# Side-chain choices in a nanobody against a glycoside hydrolase family 95-like protein

How can a binder grip a surface where charged, polar and greasy groups lie side by side? Covering hydrocarbon is favorable, but covering a polar group costs it its water and usually calls for a new partner. This was the problem posed by a patch of strands and loops on a glycoside hydrolase family 95-like protein from Bacteroidota, of which the sequence below may be one domain. Every structure and outcome here was computed, and none was measured in an assay.

Target: MLLQSNGKDAVIRFLPALPSAEQWSKGKVTGMRARNGFTVDFEWDRGTLKKAQLKAGIDGICQLVLPLGMIILDENGKHLEIQYINNGVVKFNTFKGKLYQLVSRV

Starting nanobody: QVQLVESGGGLVRPGGSLRLSCAASGSSVSDLIMGWYRQAPGKQRELVARILLVGGTVYADSVKGRFTISRDNAKNAVYLQMNSLKPEDTAVYYCNAKDVLRGGIDYWGQGTQVTVSS

Predicted complex (target, then binder):
């Protein structure tokens, strides 16, 4: 399972059960559907998320587990207003048709 | 530091096509948010198209379905395929790169003129 969003509050979780085999240590997926109308593309390397993109299909709220060392940007590359909940979960407003990016801080 | 050089502009009749190219140096285009902006005389510079880090694209409403942005990591370049051109597309087109790892610093090319005229 590369993407999970079927839990409480539809929290998006990246790589919840990534296989440990070497052929799965690096990869890219596109067009994965998440609850609340999100389409998700992402890349990982060495078993950890490297970058991700979410497209909002409806106006609403996104909740996701933000991996340590990553930030969230809008489609203009600007920081979002995000709310930290608990257990690494963040919450932010999304607008239909807009893109949001998760990227590593260097 | 990132340097951007645009090419491919010119004069074309309405309904024609052009392909703009933007060659980047100083950083990989795969690490940058790349985009095309345009500025017509007497108007403010406006976003035309943007390609994000994972490959998602954003287009101005006025060009959707006619223009396509793409990225070639091997050539370290970004392109704008412009089809079904209209006189309203006449402008100087600028390549833009945003380095999100450096606080979102914007880099700009010098621009290339596109003129759509009968």

Numbering is sequential along each chain, without an antibody scheme. In the starting model, the binder's CDR2 lay against target strand residues including K51, Q53 and Q101 and reached the E75–N76 loop, while CDR3 met target L73, N76, G77 and V106. All substitutions were in the binder, and each variant was made from and compared with the best design so far, called the reference.

## 1. L52->G/G56->L/L101->I

In the L52->G/G56->L/L101->I variant, predicted recognition of the target was far poorer than in the reference. Binder L52 had rested against target E75, L99 and Q101, the G56 backbone had hydrogen-bonded to target Q53, and L101 had touched target V106. The variant could not be placed reliably, and no single substitution could be blamed.

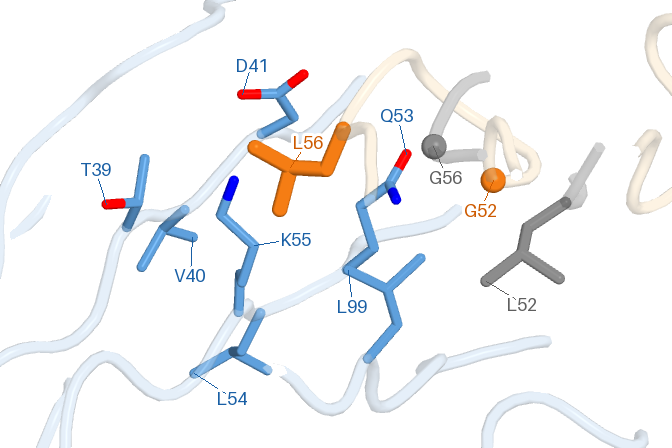
L52->G and G56->L near target D41, Q53 and L99, with old side chains gray, new ones orange and target residues blue. Here and below, any dashes link polar atoms that lie close in one sampled model; the description keeps to bonds found in a majority of the models.

## 2. L52->M

With L52->M, recognition was predicted to deteriorate sharply. The CDR2 leucine's contacts with target E75, L99 and Q101 gave way to an uncertain binding mode. Methionine is also hydrophobic, but unbranched and more flexible, so shape probably mattered as well as greasiness.

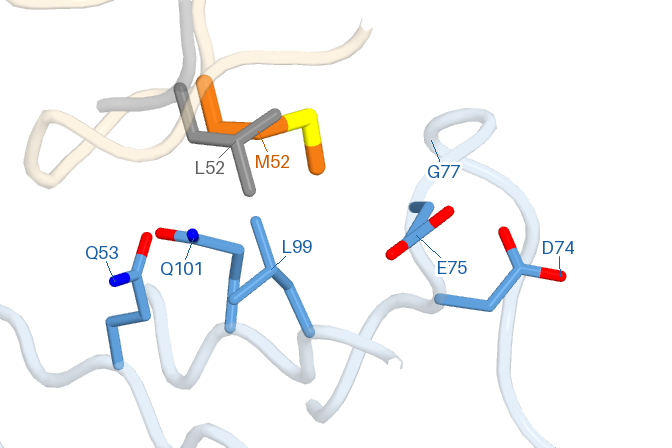
L52->M beside target E75, L99 and Q101.

## 3. V100->K

Against V100->K, the reference was predicted to be much the better binder. This CDR3 valine had lain against target L73, and the lysine variant yielded no dependable complex. A long, charged side chain plausibly suited that hydrocarbon neighbor poorly.

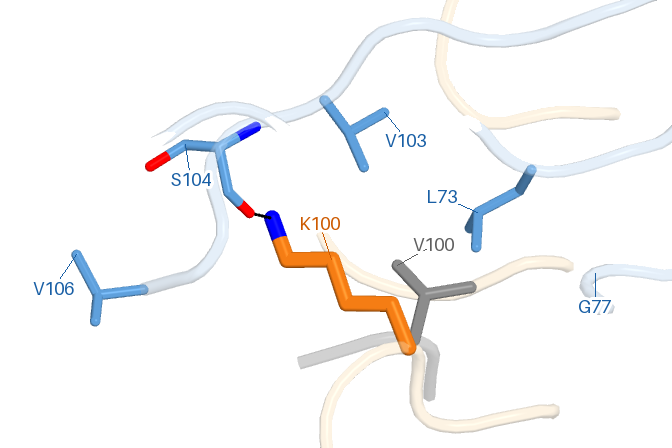
V100->K near target L73, V103 and V106.

## 4. I33->S

The I33->S variant had far poorer predicted recognition than the reference. The CDR1 isoleucine had only grazed target G77 and Q101, yet serine left the docking unresolved. Such faint contacts did not explain so large a loss.

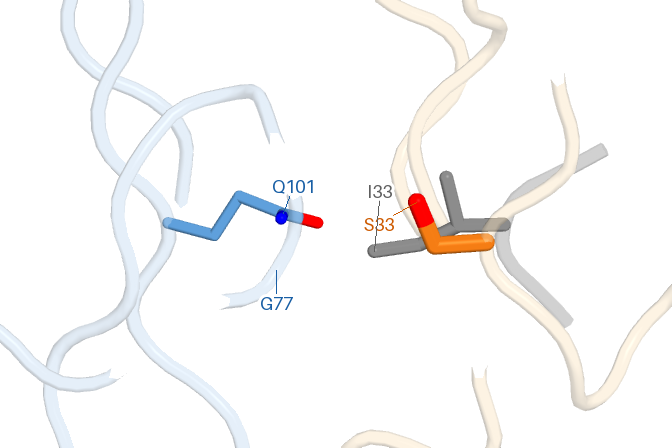
I33->S near target G77 and Q101.

## 5. S28->I/I33->Q/R50->S

With S28->I/I33->Q/R50->S, recognition was predicted to improve, and this variant became the reference. Where isoleucine had made only glancing contact, binder Q33 hydrogen-bonded to target Q101 and the backbone of target E75. In CDR2, R50 had bonded to that same backbone and to target N76, whereas serine merely brushed E75. Binder position 28 had no lasting contact in either form.

Elsewhere, binder L101 gained contact with target V103, and the L53 backbone lost its bond to target Q101. Glutamine's amide, both donor and acceptor, may have taken over arginine's polar role, but the three substitutions could not be credited separately.

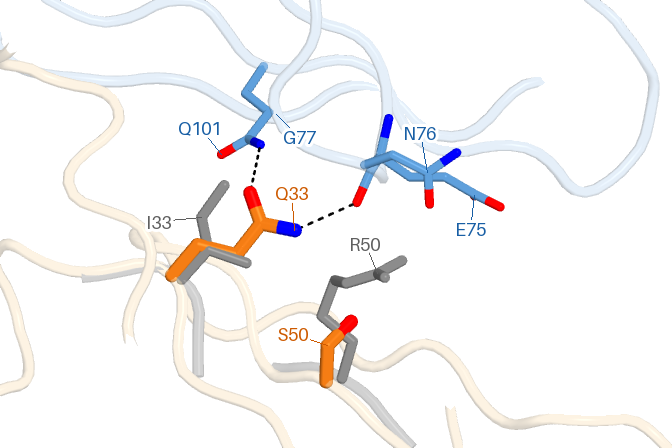
I33->Q and R50->S near target E75, N76, G77 and Q101.

## 6. Q33->H

The reference was predicted to outperform Q33->H by a wide margin. Glutamine had bridged target Q101 and the E75 backbone, while histidine gave no trustworthy arrangement. Histidine can also donate and accept hydrogen bonds, but its rigid ring probably could not reproduce that geometry.

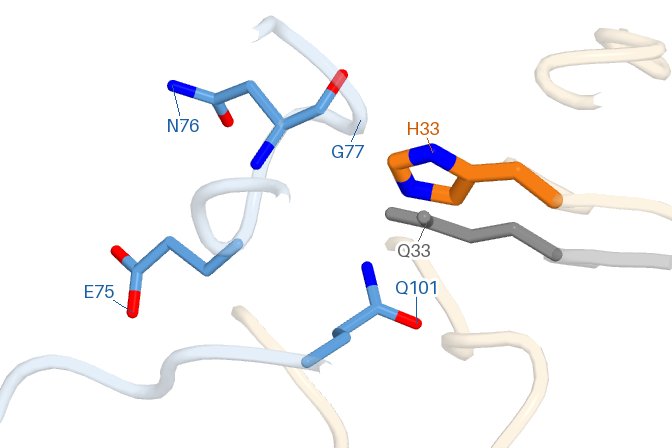
Q33->H near target E75, N76, G77 and Q101.

## 7. V54->G

In the V54->G variant, predicted recognition was far poorer than in the reference. This CDR2 valine had nestled among target D41, K51, A52 and Q53, and glycine kept only a faint touch on Q53. Even charged and polar residues offer hydrocarbon stems, and removing the side chain presumably left these uncovered.

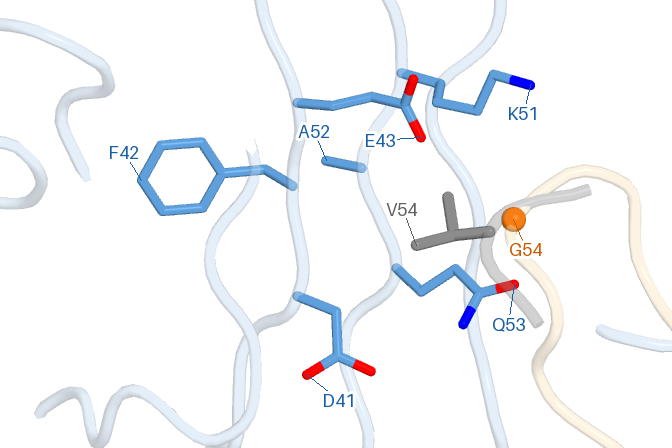
V54->G beside target D41, K51, A52 and Q53.

## 8. L52->A

With L52->A, recognition was expected to fall steeply. No convincing complex emerged once the leucine against target E75, L99 and Q101 was cut back to a methyl group. Alanine was probably too short to fill the space that methionine may have filled with the wrong shape.

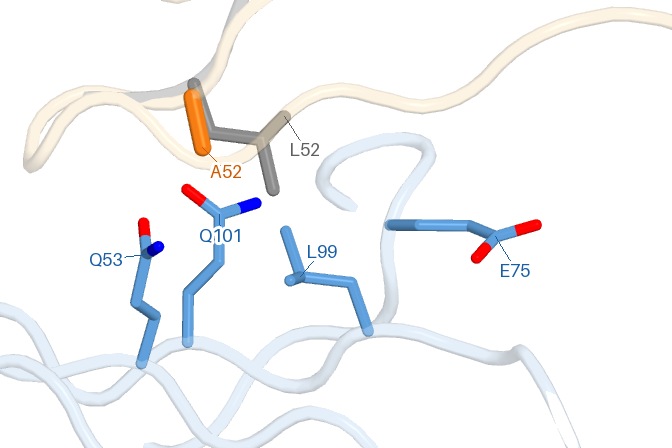
L52->A beside target Q53, E75, L99 and Q101.

## 9. Q33->F/T57->Y/V100->L

Against Q33->F/T57->Y/V100->L, the reference remained by far the better predicted binder. Binder Q33 had bonded to target E75 and Q101, T57 in CDR2 had skimmed target L99, and V100 had met target L73. The variant's placement was uncertain. Phenylalanine cannot make glutamine's hydrogen bonds, but either of the other enlargements could also have contributed.

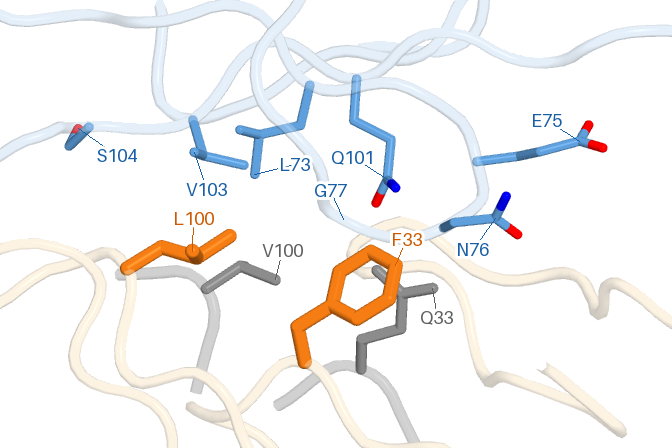
Q33->F and V100->L near target L73, E75, Q101 and V103.

## 10. S30->R

The S30->R variant showed poorer predicted recognition than the reference. In CDR1, the S30 backbone had hydrogen-bonded to target K51, which arginine hardly reached. The binder's L53 backbone also lost its bond to that lysine. A positive charge nearby may have displaced K51 from both partners.

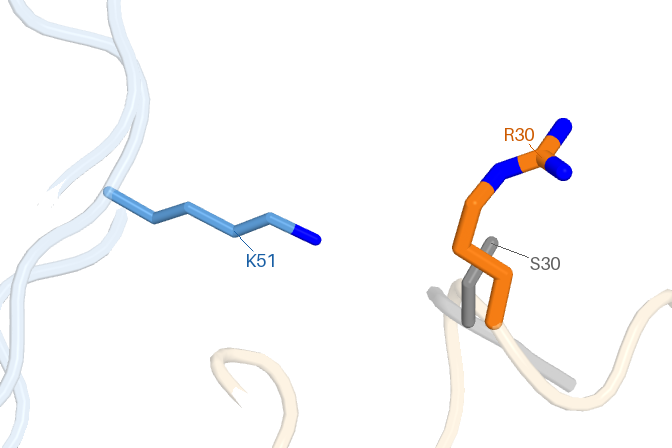
S30->R near target K51.

## 11. K98->Y

With K98->Y, recognition was predicted to deteriorate greatly. In the reference, this CDR3 lysine only brushed target N76 and G77, and the tyrosine variant could not be docked with confidence. A rigid ring may have crowded the loop, although the sparse contacts left the cause open.

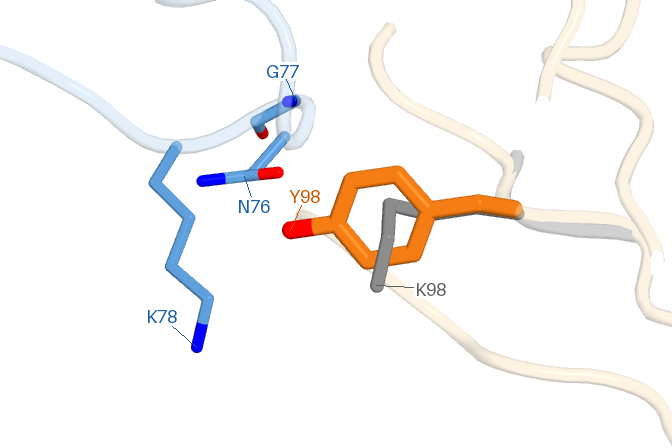
K98->Y, with the variant laid onto the earlier design's pose, near target N76, G77 and K78.

## 12. L52->I/T57->V/V58->I

The reference was predicted to bind better than L52->I/T57->V/V58->I. All three CDR2 positions kept their target partners: E75, L99 and Q101 for position 52, a light touch on L99 for 57, and E75 for 58. However, the binder's L53 backbone exchanged target K51 for Q101, and V54 gained a backbone bond and packing with target Q101. The loop may have settled less favorably, though no one substitution could be singled out.

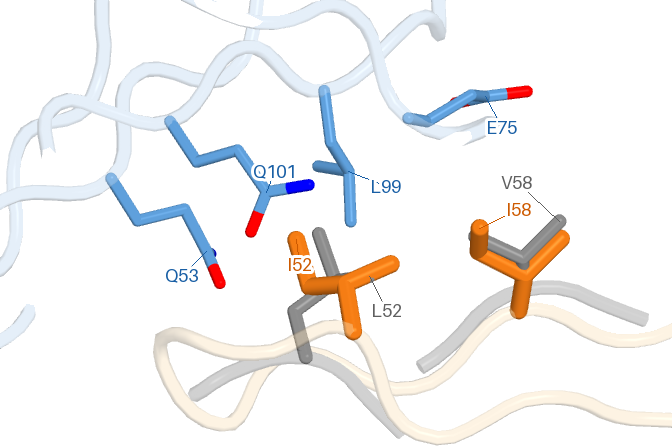
L52->I and V58->I near target Q53, E75, L99 and Q101.

## 13. L101->A

In the L101->A variant, predicted recognition improved, making it the new reference. The CDR3 leucine had leaned on target V103 and V106 and shared a backbone-to-backbone hydrogen bond with V106. Alanine kept only the bond. Binder V100 now reached target V103, while binder L52 lost contact with target E75. The smaller side chain may have let the neighboring valine settle closer.

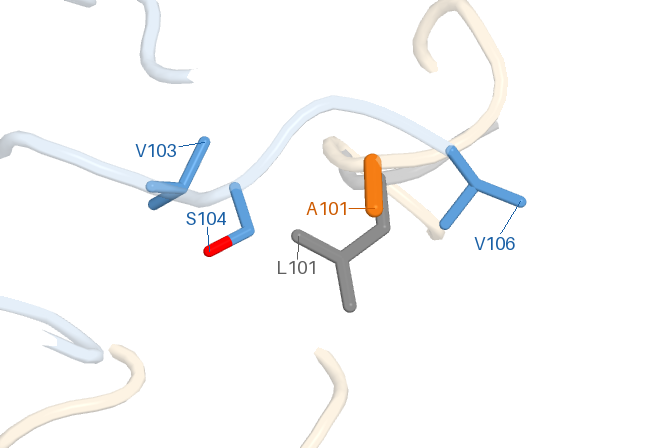
L101->A beside target V103, S104 and V106.

## 14. V58->L

With V58->L, recognition was predicted to decline. Both side chains lay against target E75, so the contacts did not account for the difference. The extra carbon in CDR2 brought no new partner.

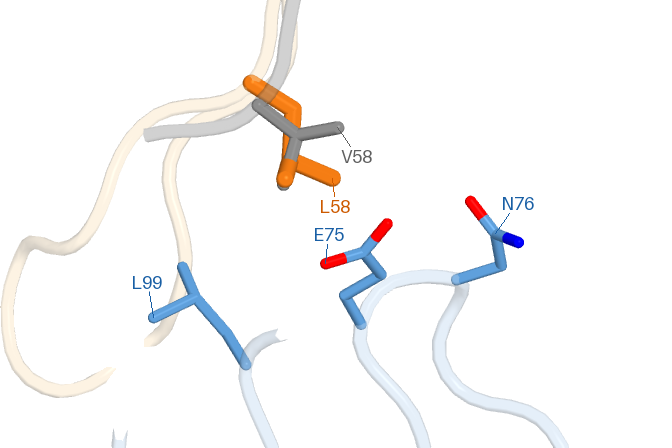
V58->L near target E75, N76 and L99.

## 15. V54->L

The V54->L variant was predicted to outperform the reference, and replaced it. Leucine met the same target residues as valine, D41, K51, A52 and Q53, although the binder's L53 backbone lost its bond to target K51. Taken with the glycine result, this suggested that fuller coverage of that patch outweighed the lost bond.

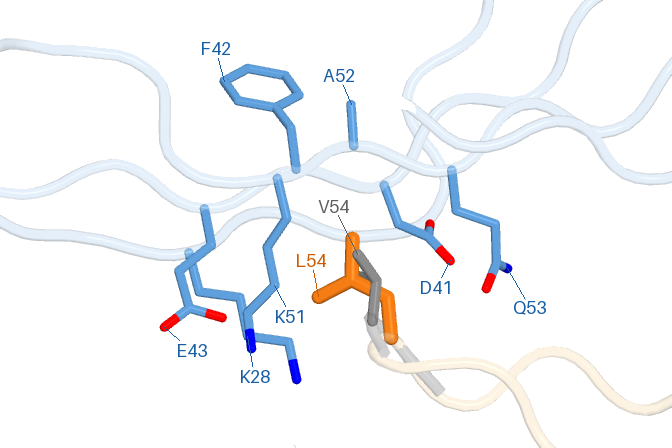
V54->L among target D41, K51, A52 and Q53.

## 16. L54->Q

In the L54->Q variant, predicted recognition was poorer than in the reference. Glutamine retained target K51, A52 and Q53, traded target D41 for F42, and hydrogen-bonded to target E43. The new bond probably did not repay the cost of taking an amide out of water and giving up leucine's branched hydrocarbon.

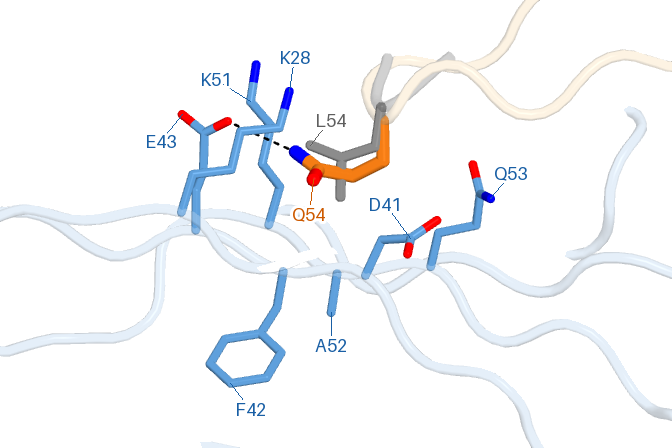
L54->Q near target F42, E43, K51 and Q53.

## 17. L54->F

With L54->F, recognition was predicted to worsen markedly. The ring kept all of leucine's partners and added target K28, F42 and E43, and binder L52 regained target E75. However, the binder's S30 backbone lost its bond to target K51. Phenylalanine may have been too bulky to fit without disturbing its neighbors, despite touching more of the target.

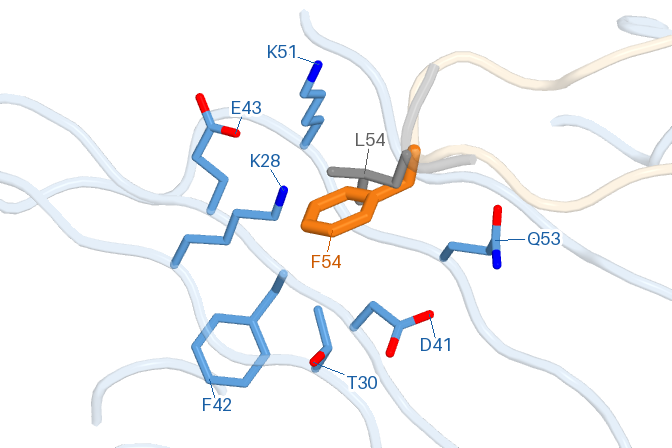
L54->F among target K28, D41, F42, E43 and K51.

## 18. L52->F

Against L52->F, the reference was predicted to be much the stronger binder. Phenylalanine added target Q53 and E75 to leucine's L99 and Q101. The binder's L53 backbone bonded to target Q101 and binder K98 met target N76, but the bond from binder S30 to target K51 disappeared. The ring may have shifted the nanobody, consistent with a space that suited leucine's particular shape.

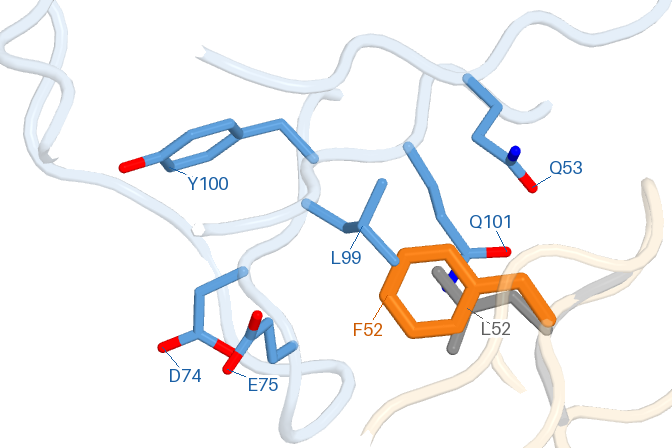
L52->F beside target Q53, E75, L99 and Q101.

## 19. D31->G/Q33->M/L52->I

In the D31->G/Q33->M/L52->I variant, predicted recognition was far poorer than in the reference. In CDR1, glycine lost aspartate's slight contact with target K51, and methionine lay against target N76 and G77 without glutamine's bonds to target E75 and Q101. Isoleucine added target Q53 and E75 to leucine's partners. Binder L53 gained a backbone bond to target Q101 and contact with target V103, while binder S30 lost its bond to target K51. The missing hydrogen bonds offered a plausible explanation, but the substitutions' effects were not separable.

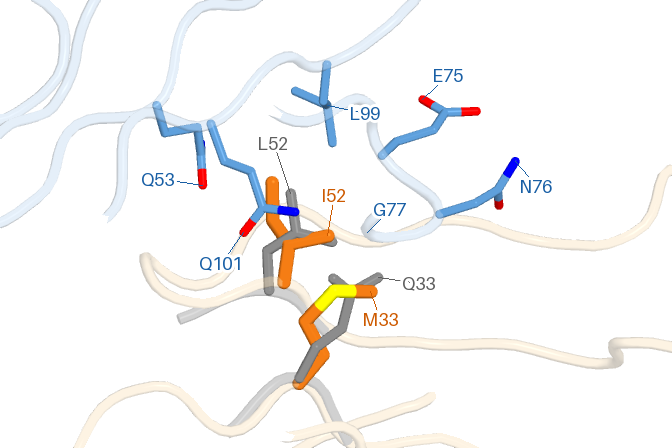
Q33->M and L52->I near target E75, N76, G77, L99 and Q101.

## The resulting design

The best design overall came from variant 15 and carried S28->I/I33->Q/R50->S/V54->L/L101->A. It had a confidently modelled interface and was predicted to bind far better than the starting nanobody.

Final nanobody: QVQLVESGGGLVRPGGSLRLSCAASGSIVSDLQMGWYRQAPGKQRELVASILLLGGTVYADSVKGRFTISRDNAKNAVYLQMNSLKPEDTAVYYCNAKDVARGGIDYWGQGTQVTVSS

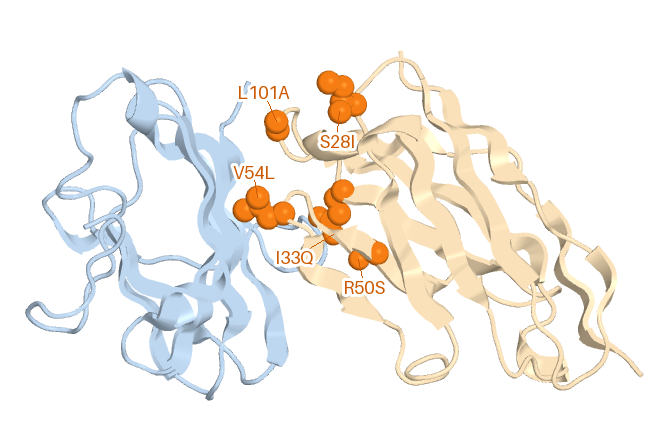
The whole final complex, with the target pale blue, the binder pale orange and side chains that differ from the start as orange spheres.

## What this target wants from a binder

The predictions favored medium-sized, branched hydrocarbon in CDR2: leucine at binder position 52 against target L99 and Q101, leucine at 54 over target D41, K51, A52 and Q53, and valine at 58 against target E75. In CDR3 they favored valine at 100 against target L73 and V103, beside a small alanine at 101 whose backbone bonded to target V106.

Among polar contacts, they favored glutamine at binder position 33, bridging target Q101 and the E75 backbone, although it arrived together with I28 and S50. The preferred design also held backbone bonds from binder S30 to target K51 and from binder G56 to target Q53.

The predictions disfavored shrinking binder positions 52 or 54, methionine at 52, glutamine at 54, arginine at 30 and lysine at 100. Rings fared badly at 33, 52, 54 and 98, even though the retained K98 sat near the like charge of target K78. Overall, the models favored side chains of fitting size and shape over those that simply touched more of the target.